Designing a nanobody against Fe2+ transport system protein A

The surface covered by the binder joins a methionine-rich helix, a neighbouring strand and the short loops beside them. It offers nonpolar side chains, exposed backbone groups and a few charges. It belongs to our target, Fe2+ transport system protein A from the Bacteroidota/Chlorobiota group, and the binder is a nanobody (VHH) of 123 residues.

Target sequence: MNLSELAIGESATISAFTDQEMSVKLMEMGCLPGESVKLEQVAPLGDPIAITVAGYKLSLRKSEAATVLLTK

Starting nanobody: QVQLVESGGGVVQPGRSLRLSCAASGFTISDYFMGWYRQAPGKQRELVASIVGSNSHTNYADSVKGRFTISRDNSKNTMYLQMNSLKPEDTAVYYCARRKETLLDDSEDNFYWGQGTQVTVSS

Every structure and every effect on binding described here comes from computation, and none from experiment. Residues are numbered sequentially along each chain, not by an antibody scheme.

In the starting model, F33 in the binder's CDR1 and R99 in its CDR3 rest against M29 of the target helix. CDR2 spans the end of that helix and the region around target A54 and Y56. CDR3 follows the strand at target L58 to L60, and binder L104 settles between strand and helix. Each candidate carries one or two swaps and is compared with the reference, the best design up to that point.

The first candidate, L103T in CDR3, is predicted to bind far more strongly than the starting design. The leucine lies against target S59 and L60, whereas the threonine only grazes target M29, L58 and S59. Next door, binder T102 gives up its contact with target L58 and now pairs its own backbone with that of target S59. A shorter side chain may let the loop align better with the strand. The gain comes even though binder D106 moves near the like-charged target E28. This candidate becomes the reference.

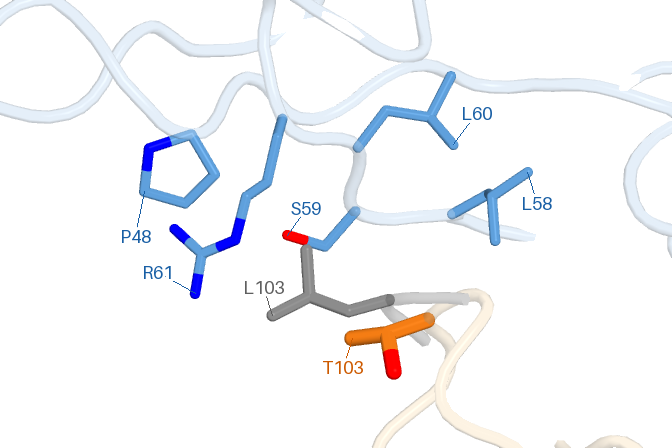
L103T beside target L58, S59 and L60, with the old side chain in gray, the new one in orange and target residues in blue. In every panel, a dashed line is a polar contact in that particular model; the description keeps to bonds found in a majority of the models.

With S54N in CDR2, the modelled nanobody engages the target about as well as the reference does. The serine makes a backbone-to-backbone hydrogen bond with target A54, and the asparagine makes one with target G55. Either residue can supply main-chain atoms, which may be why the swap matters so little. Serine stays.

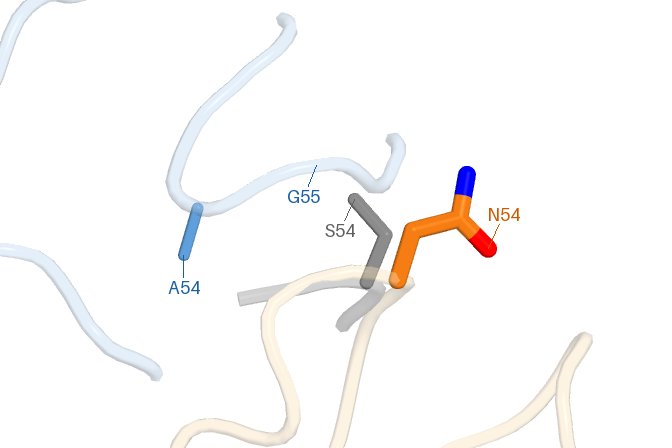
S54N next to target A54 and G55.

Make S50H and H57T together in CDR2, and the binder is expected to bind far less readily. Binder S50 hardly reaches target E28, while histidine lies against that residue and hydrogen bonds to its backbone. At binder position 57, the histidine's contact with target G30 gives way to a faint touch of threonine on target A54, and binder N55 no longer rests on that alanine. This pair alone cannot tell us how the loss divides between the swaps. Neither is kept.

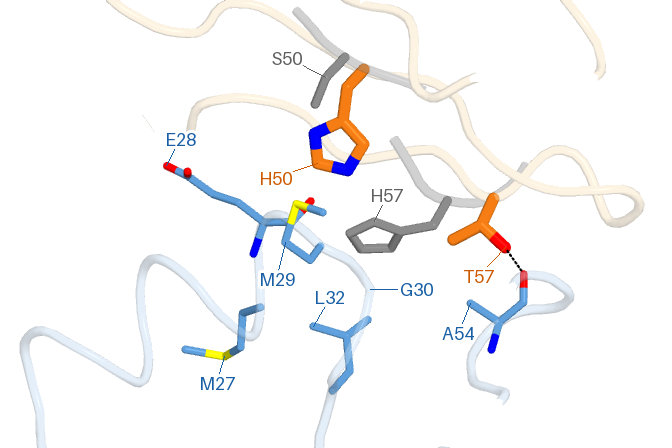
S50H and H57T near target E28, G30 and A54.

Assessed for binding, the G53L candidate is predicted to hold the target far less strongly than the reference. This CDR2 glycine sits at the edge of contact with target A54, G55 and Y56. Leucine merely brushes target G55, and the contact between binder N55 and target A54 disappears. Glycine needs little room and allows backbone angles that other residues resist, so the leucine may distort the loop.

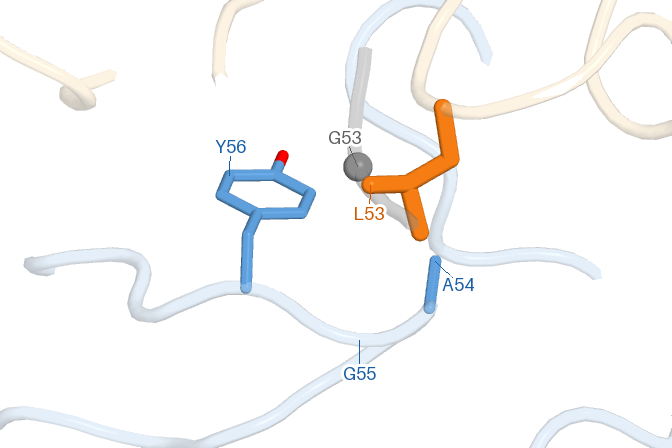
G53L facing target A54, G55 and Y56.

With H57Y in place, computed binding is about level with the reference. The CDR2 histidine rests on target G30. Tyrosine keeps that contact, extends to target M29, L32 and A54, and hydrogen bonds to the backbone of target M27, while binder T102 regains target L58. The contacts do not explain why this brings no gain, a reminder that a busier interface need not be a better one. Histidine stays.

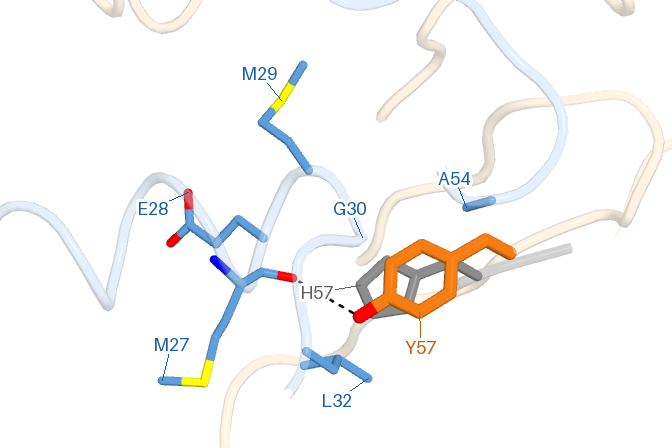
H57Y among target M27, M29, G30, L32 and A54.

Make S50H alone, and the binder is predicted to bind less readily. As before, histidine replaces the serine's marginal contact with a closer fit against target E28 and a hydrogen bond to its backbone. Accommodating the ring may cost more than these contacts return. The loss is smaller than with S50H and H57T together, which suggests that H57T adds harm of its own in that pair. The reference is unchanged.

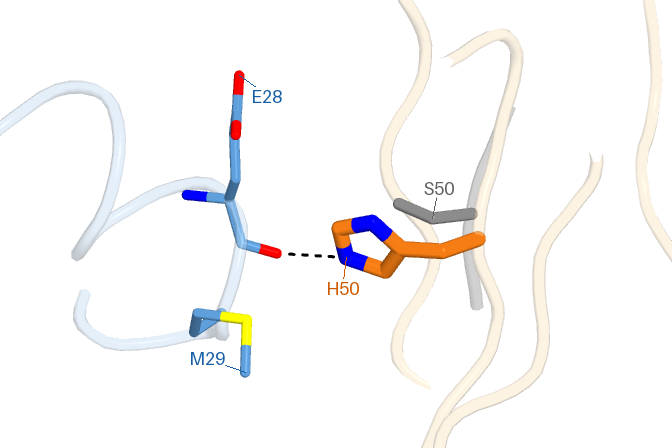
S50H beside target E28 and M29.

When T103H is assessed, its modelled binding is far weaker than that of the reference. Threonine lightly touches target M29, L58 and S59, while histidine presses against target S59. Binder D106 also loses its close approach to target E28, but easing that repulsion does not rescue the candidate. Leucine and histidine both make firmer contact here than threonine and both fare much worse, so bulk beside the strand appears unwelcome.

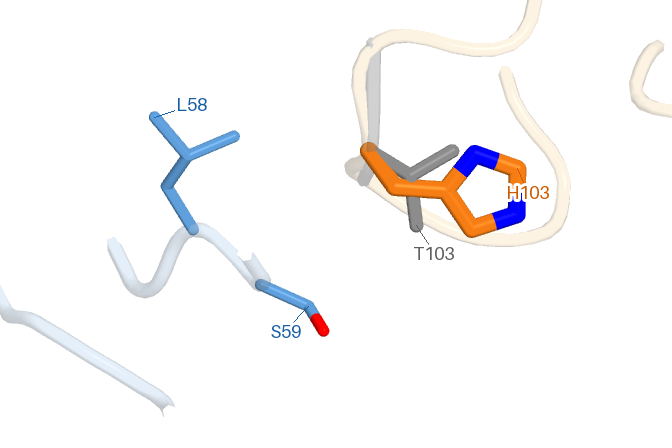
T103H alongside target L58 and S59.

With G53M in CDR2, the target is expected to be engaged less well than by the reference. Methionine makes real contact with target Y56, which glycine only skims, and binder L47 comes to rest on target E28. However, binder N55 loses target A54 and binder H57 loses target G30. Both replacements for this glycine disturb their neighbours, and methionine's flexibility may explain why it costs less than leucine. Glycine is retained.

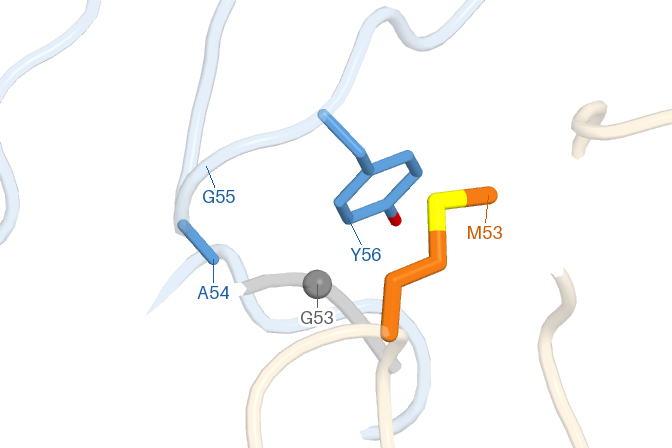
G53M near target A54, G55 and Y56.

Introduce N59L in CDR2, and the modelled binder takes hold of the target less readily. Asparagine lies against target E28 near the end of the helix, whereas leucine lies against target G30 in the following loop. A polar amide is plausibly a better neighbour for a glutamate and exposed backbone than a hydrocarbon side chain is. The swap is dropped.

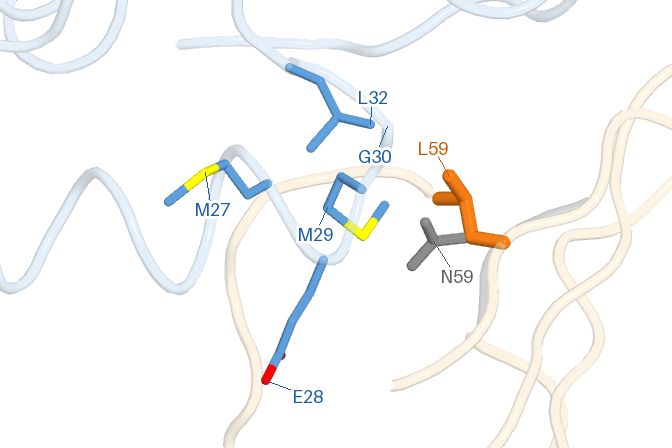
N59L near target E28 and G30, with the old binder laid onto the new pose.

The candidate combining F33D in CDR1 with V52A in CDR2 is predicted to bind far less strongly than the reference. Before the swaps, binder F33 covers target M29 and binder V52 meets target Y56. Afterwards the nanobody cannot be placed reliably on the target, so there are no new contacts to interpret. Exchanging an aromatic ring for a charge and trimming the valine probably removes important nonpolar surface, but the two effects cannot be separated. Both original residues stay.

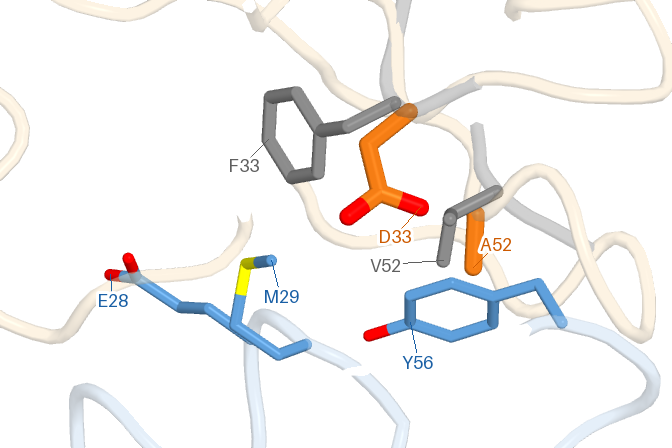
F33D and V52A near target M29 and Y56, with the variant laid onto the earlier design's pose.

With N55R in CDR2 and R99K in CDR3, predicted engagement of the target is better than for the reference. Arginine at 55 preserves the asparagine's contact with target A54 and adds a salt bridge to target E35, a task suited to a long, positive side chain. Lysine at 99 rests on target M29 just as the arginine does. The salt bridge is a tempting explanation, although neither swap is tested alone. Both pass into the new reference, joining T103.

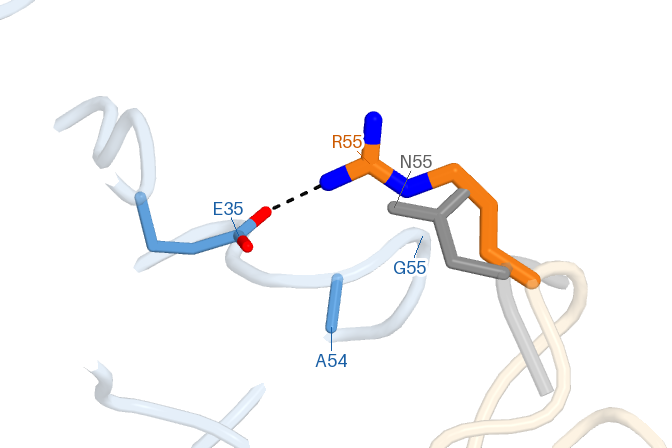
N55R with target E35, A54 and G55.

Apply S54N to this new reference, and the binder is expected to bind much as before. Here serine hydrogen bonds to the backbone of target G55. Asparagine retains that bonding, sits more closely against the glycine and adds a main-chain bond with target A54. The swap is thus neutral in two backgrounds, suggesting that either small polar residue serves. Serine again stays.

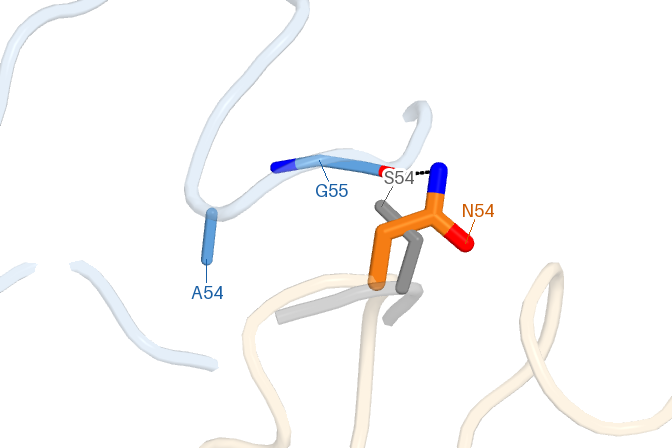
S54N, in the R55 and K99 background, beside target A54 and G55.

Assessed together, V52M and T103M give far weaker computed binding than the reference. In CDR2, valine touches both target M29 and Y56, while methionine keeps only the tyrosine. In CDR3, methionine at 103 grazes target M29, L58 and S59 much as threonine does. Binder H57 gains a hydrogen bond to the backbone of target E28. These modest changes do not readily explain so large a loss, and the pair is set aside.

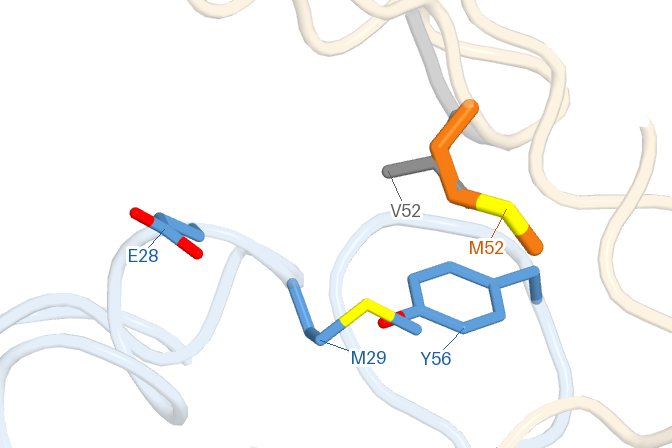
V52M, from the paired candidate, near target E28, M29 and Y56.

With only V52M in place, the model engages the target less well than the reference. Methionine now contacts both target M29 and Y56, as valine does, so the difference may lie in fit: a compact, branched side chain has less freedom to lose on binding. The drop is milder than for the pair, which implicates T103M as well and agrees with the earlier signs against bulk at 103. Valine stays.

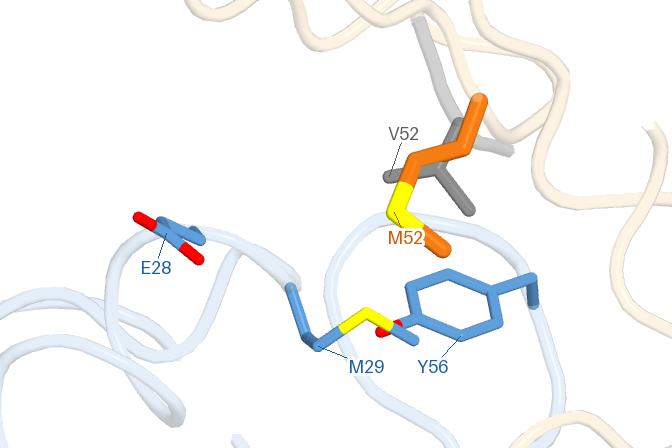
V52M alone, with target E28, M29 and Y56.

Make T102N in CDR3, and the binder is predicted to bind more readily. Like threonine, asparagine leans on target Y56 and pairs its backbone with that of target S59. It also hydrogen bonds to the backbone of target K57, and nearby binder L104 gains contact with target M22. The amide reaches farther than threonine's hydroxyl, which probably helps it satisfy an exposed polar group on the strand. This candidate becomes the reference.

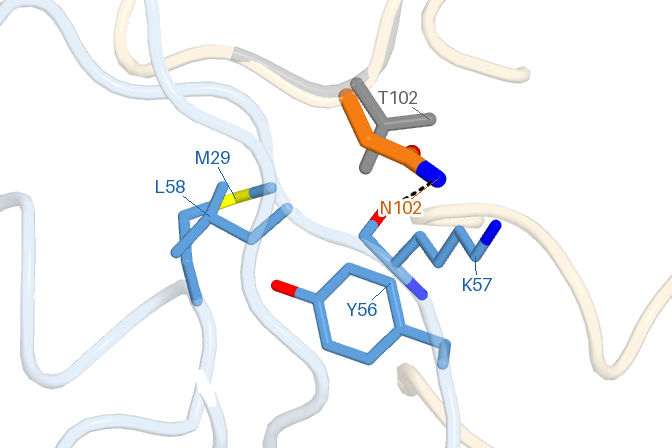
T102N beside target Y56, K57 and L58.

The N102Y candidate, assessed in turn, is expected to bind far less strongly than the reference. The backbone pairing with target S59 survives, but the contact with target Y56 and the bond to target K57 are lost, and binder L104 parts from target M22. A large ring seems unable to take the place of the short amide against the strand. Asparagine is retained.

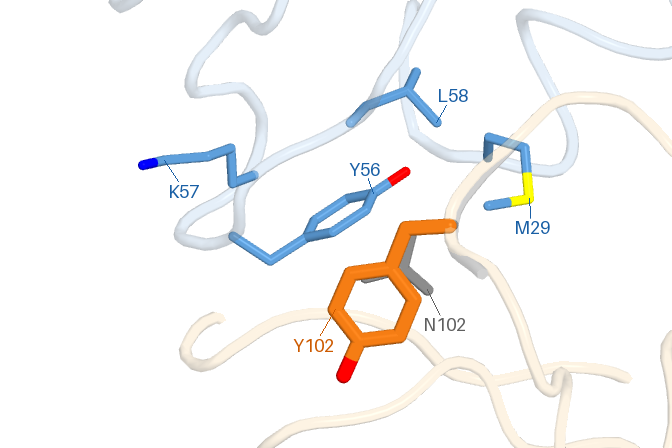
N102Y near target M29, Y56, K57 and L58.

With S54G in CDR2 and T103F in CDR3, modelled engagement is worse than for the reference. Glycine keeps the serine's main-chain bond with target A54 and adds one with target G55. Phenylalanine rests against target S59, which threonine only brushes. The result fits the pattern of larger residues faring poorly at 103, though a looser CDR2 loop could also contribute. Neither swap is isolated, and neither is kept.

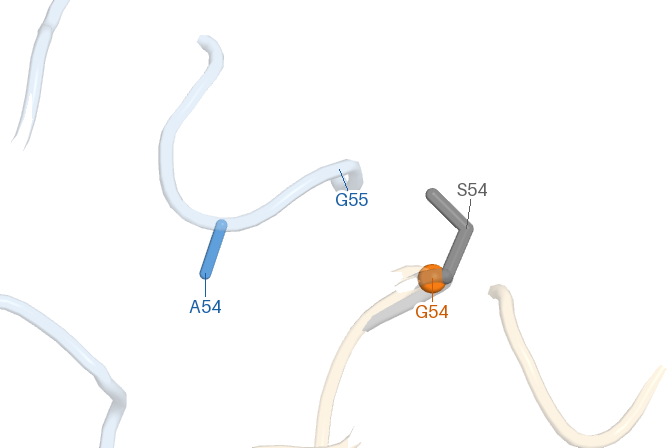
S54G next to target A54 and G55.

Combine H57Y with N102T, and the binder is computed to bind less readily. Tyrosine again spreads beyond the histidine's contact with target G30, this time over target M27, E28 and L32, and bonds to the backbone of target M27. Threonine at 102 picks up target L58 but lacks the bond to target K57, and binder L104 loses target M22. Since H57Y alone is neutral and T102N alone is helpful in earlier backgrounds, the return to threonine is the likelier cause. The reference stands.

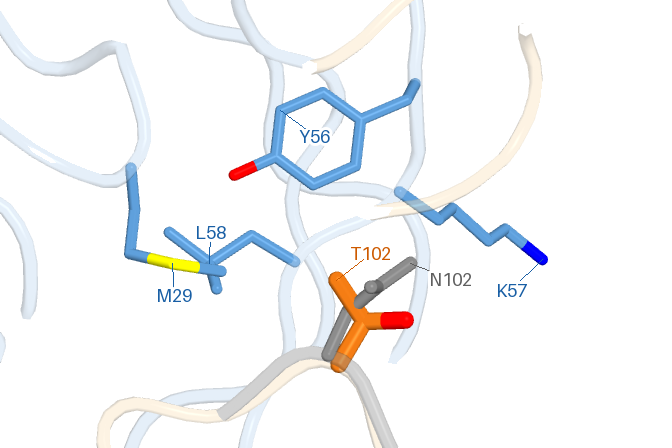
N102T alongside target Y56, K57 and L58.

For V52E with H57A, both in CDR2, predicted binding is weaker than for the reference. Glutamate maintains the valine's contacts with target M29 and Y56 and adds a hydrogen bond to the backbone of target G30. Alanine scarcely reaches target G30 and A54, whereas histidine rests on the glycine. Placing a charge against nonpolar side chains may be costly, as may removing the ring, and this candidate does not distinguish the two. It is not carried forward.

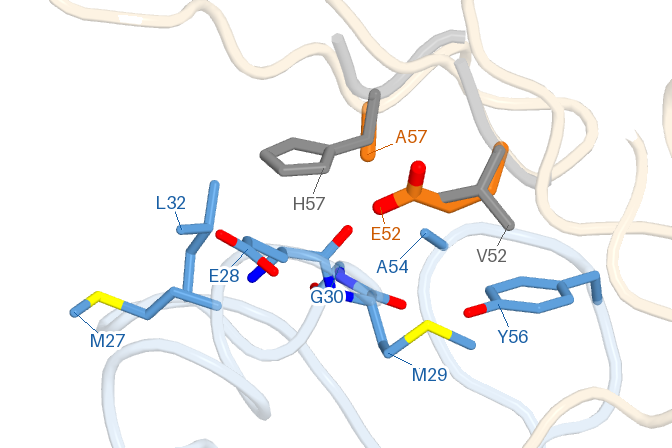
V52E and H57A among target M29, G30, A54 and Y56.

The best design overall carries L103T, N55R, R99K and T102N. It is predicted to bind far more strongly than the starting nanobody, and its interface is modelled with confidence.

Final nanobody: QVQLVESGGGVVQPGRSLRLSCAASGFTISDYFMGWYRQAPGKQRELVASIVGSRSHTNYADSVKGRFTISRDNSKNTMYLQMNSLKPEDTAVYYCARKKENTLDDSEDNFYWGQGTQVTVSS

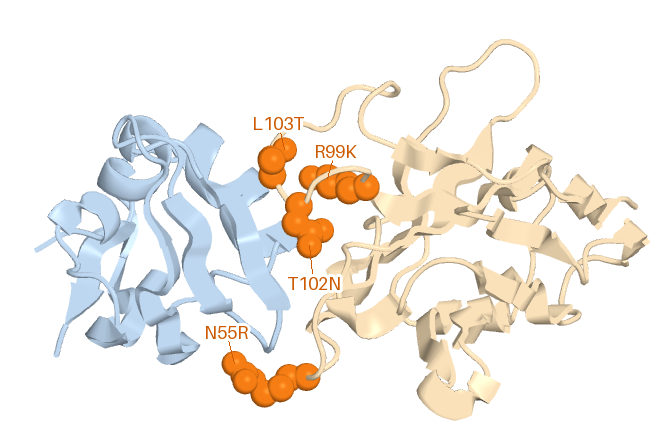
The whole final complex, with the target in pale blue, the binder in pale orange and the side chains changed by N55R, R99K, T102N and L103T as orange spheres.

The predictions favor a binder that covers the target's nonpolar patch and hydrogen bonds to the backbone around it. Binder F33, V52 and K99 gather on target M29, with the compact valine also meeting target Y56. Binder L104 lies among target M22, K25, L26, M29, L60 and E64, and looks like a hydrophobic anchor, although no swap tests it. Along the target strand, the preferred residues are a short amide at binder position 102, bonding to the backbone of target K57, and a small threonine at 103.

In CDR2, the predictions favor serine over histidine at 50, glycine at 53, and asparagine over leucine at 59. Position 54 accepts serine or asparagine, and position 57 accepts histidine or tyrosine. An arginine at 55, within reach of target E35, is favored in company with lysine at 99. The changes to avoid are bulk at binder positions 53 and 103, tyrosine at 102, methionine at 52, and the joint loss of nonpolar surface at 33 and 52. On this target, added contacts often bring no predicted gain, and side chains that fit without displacing their neighbours appear to be the safer choice.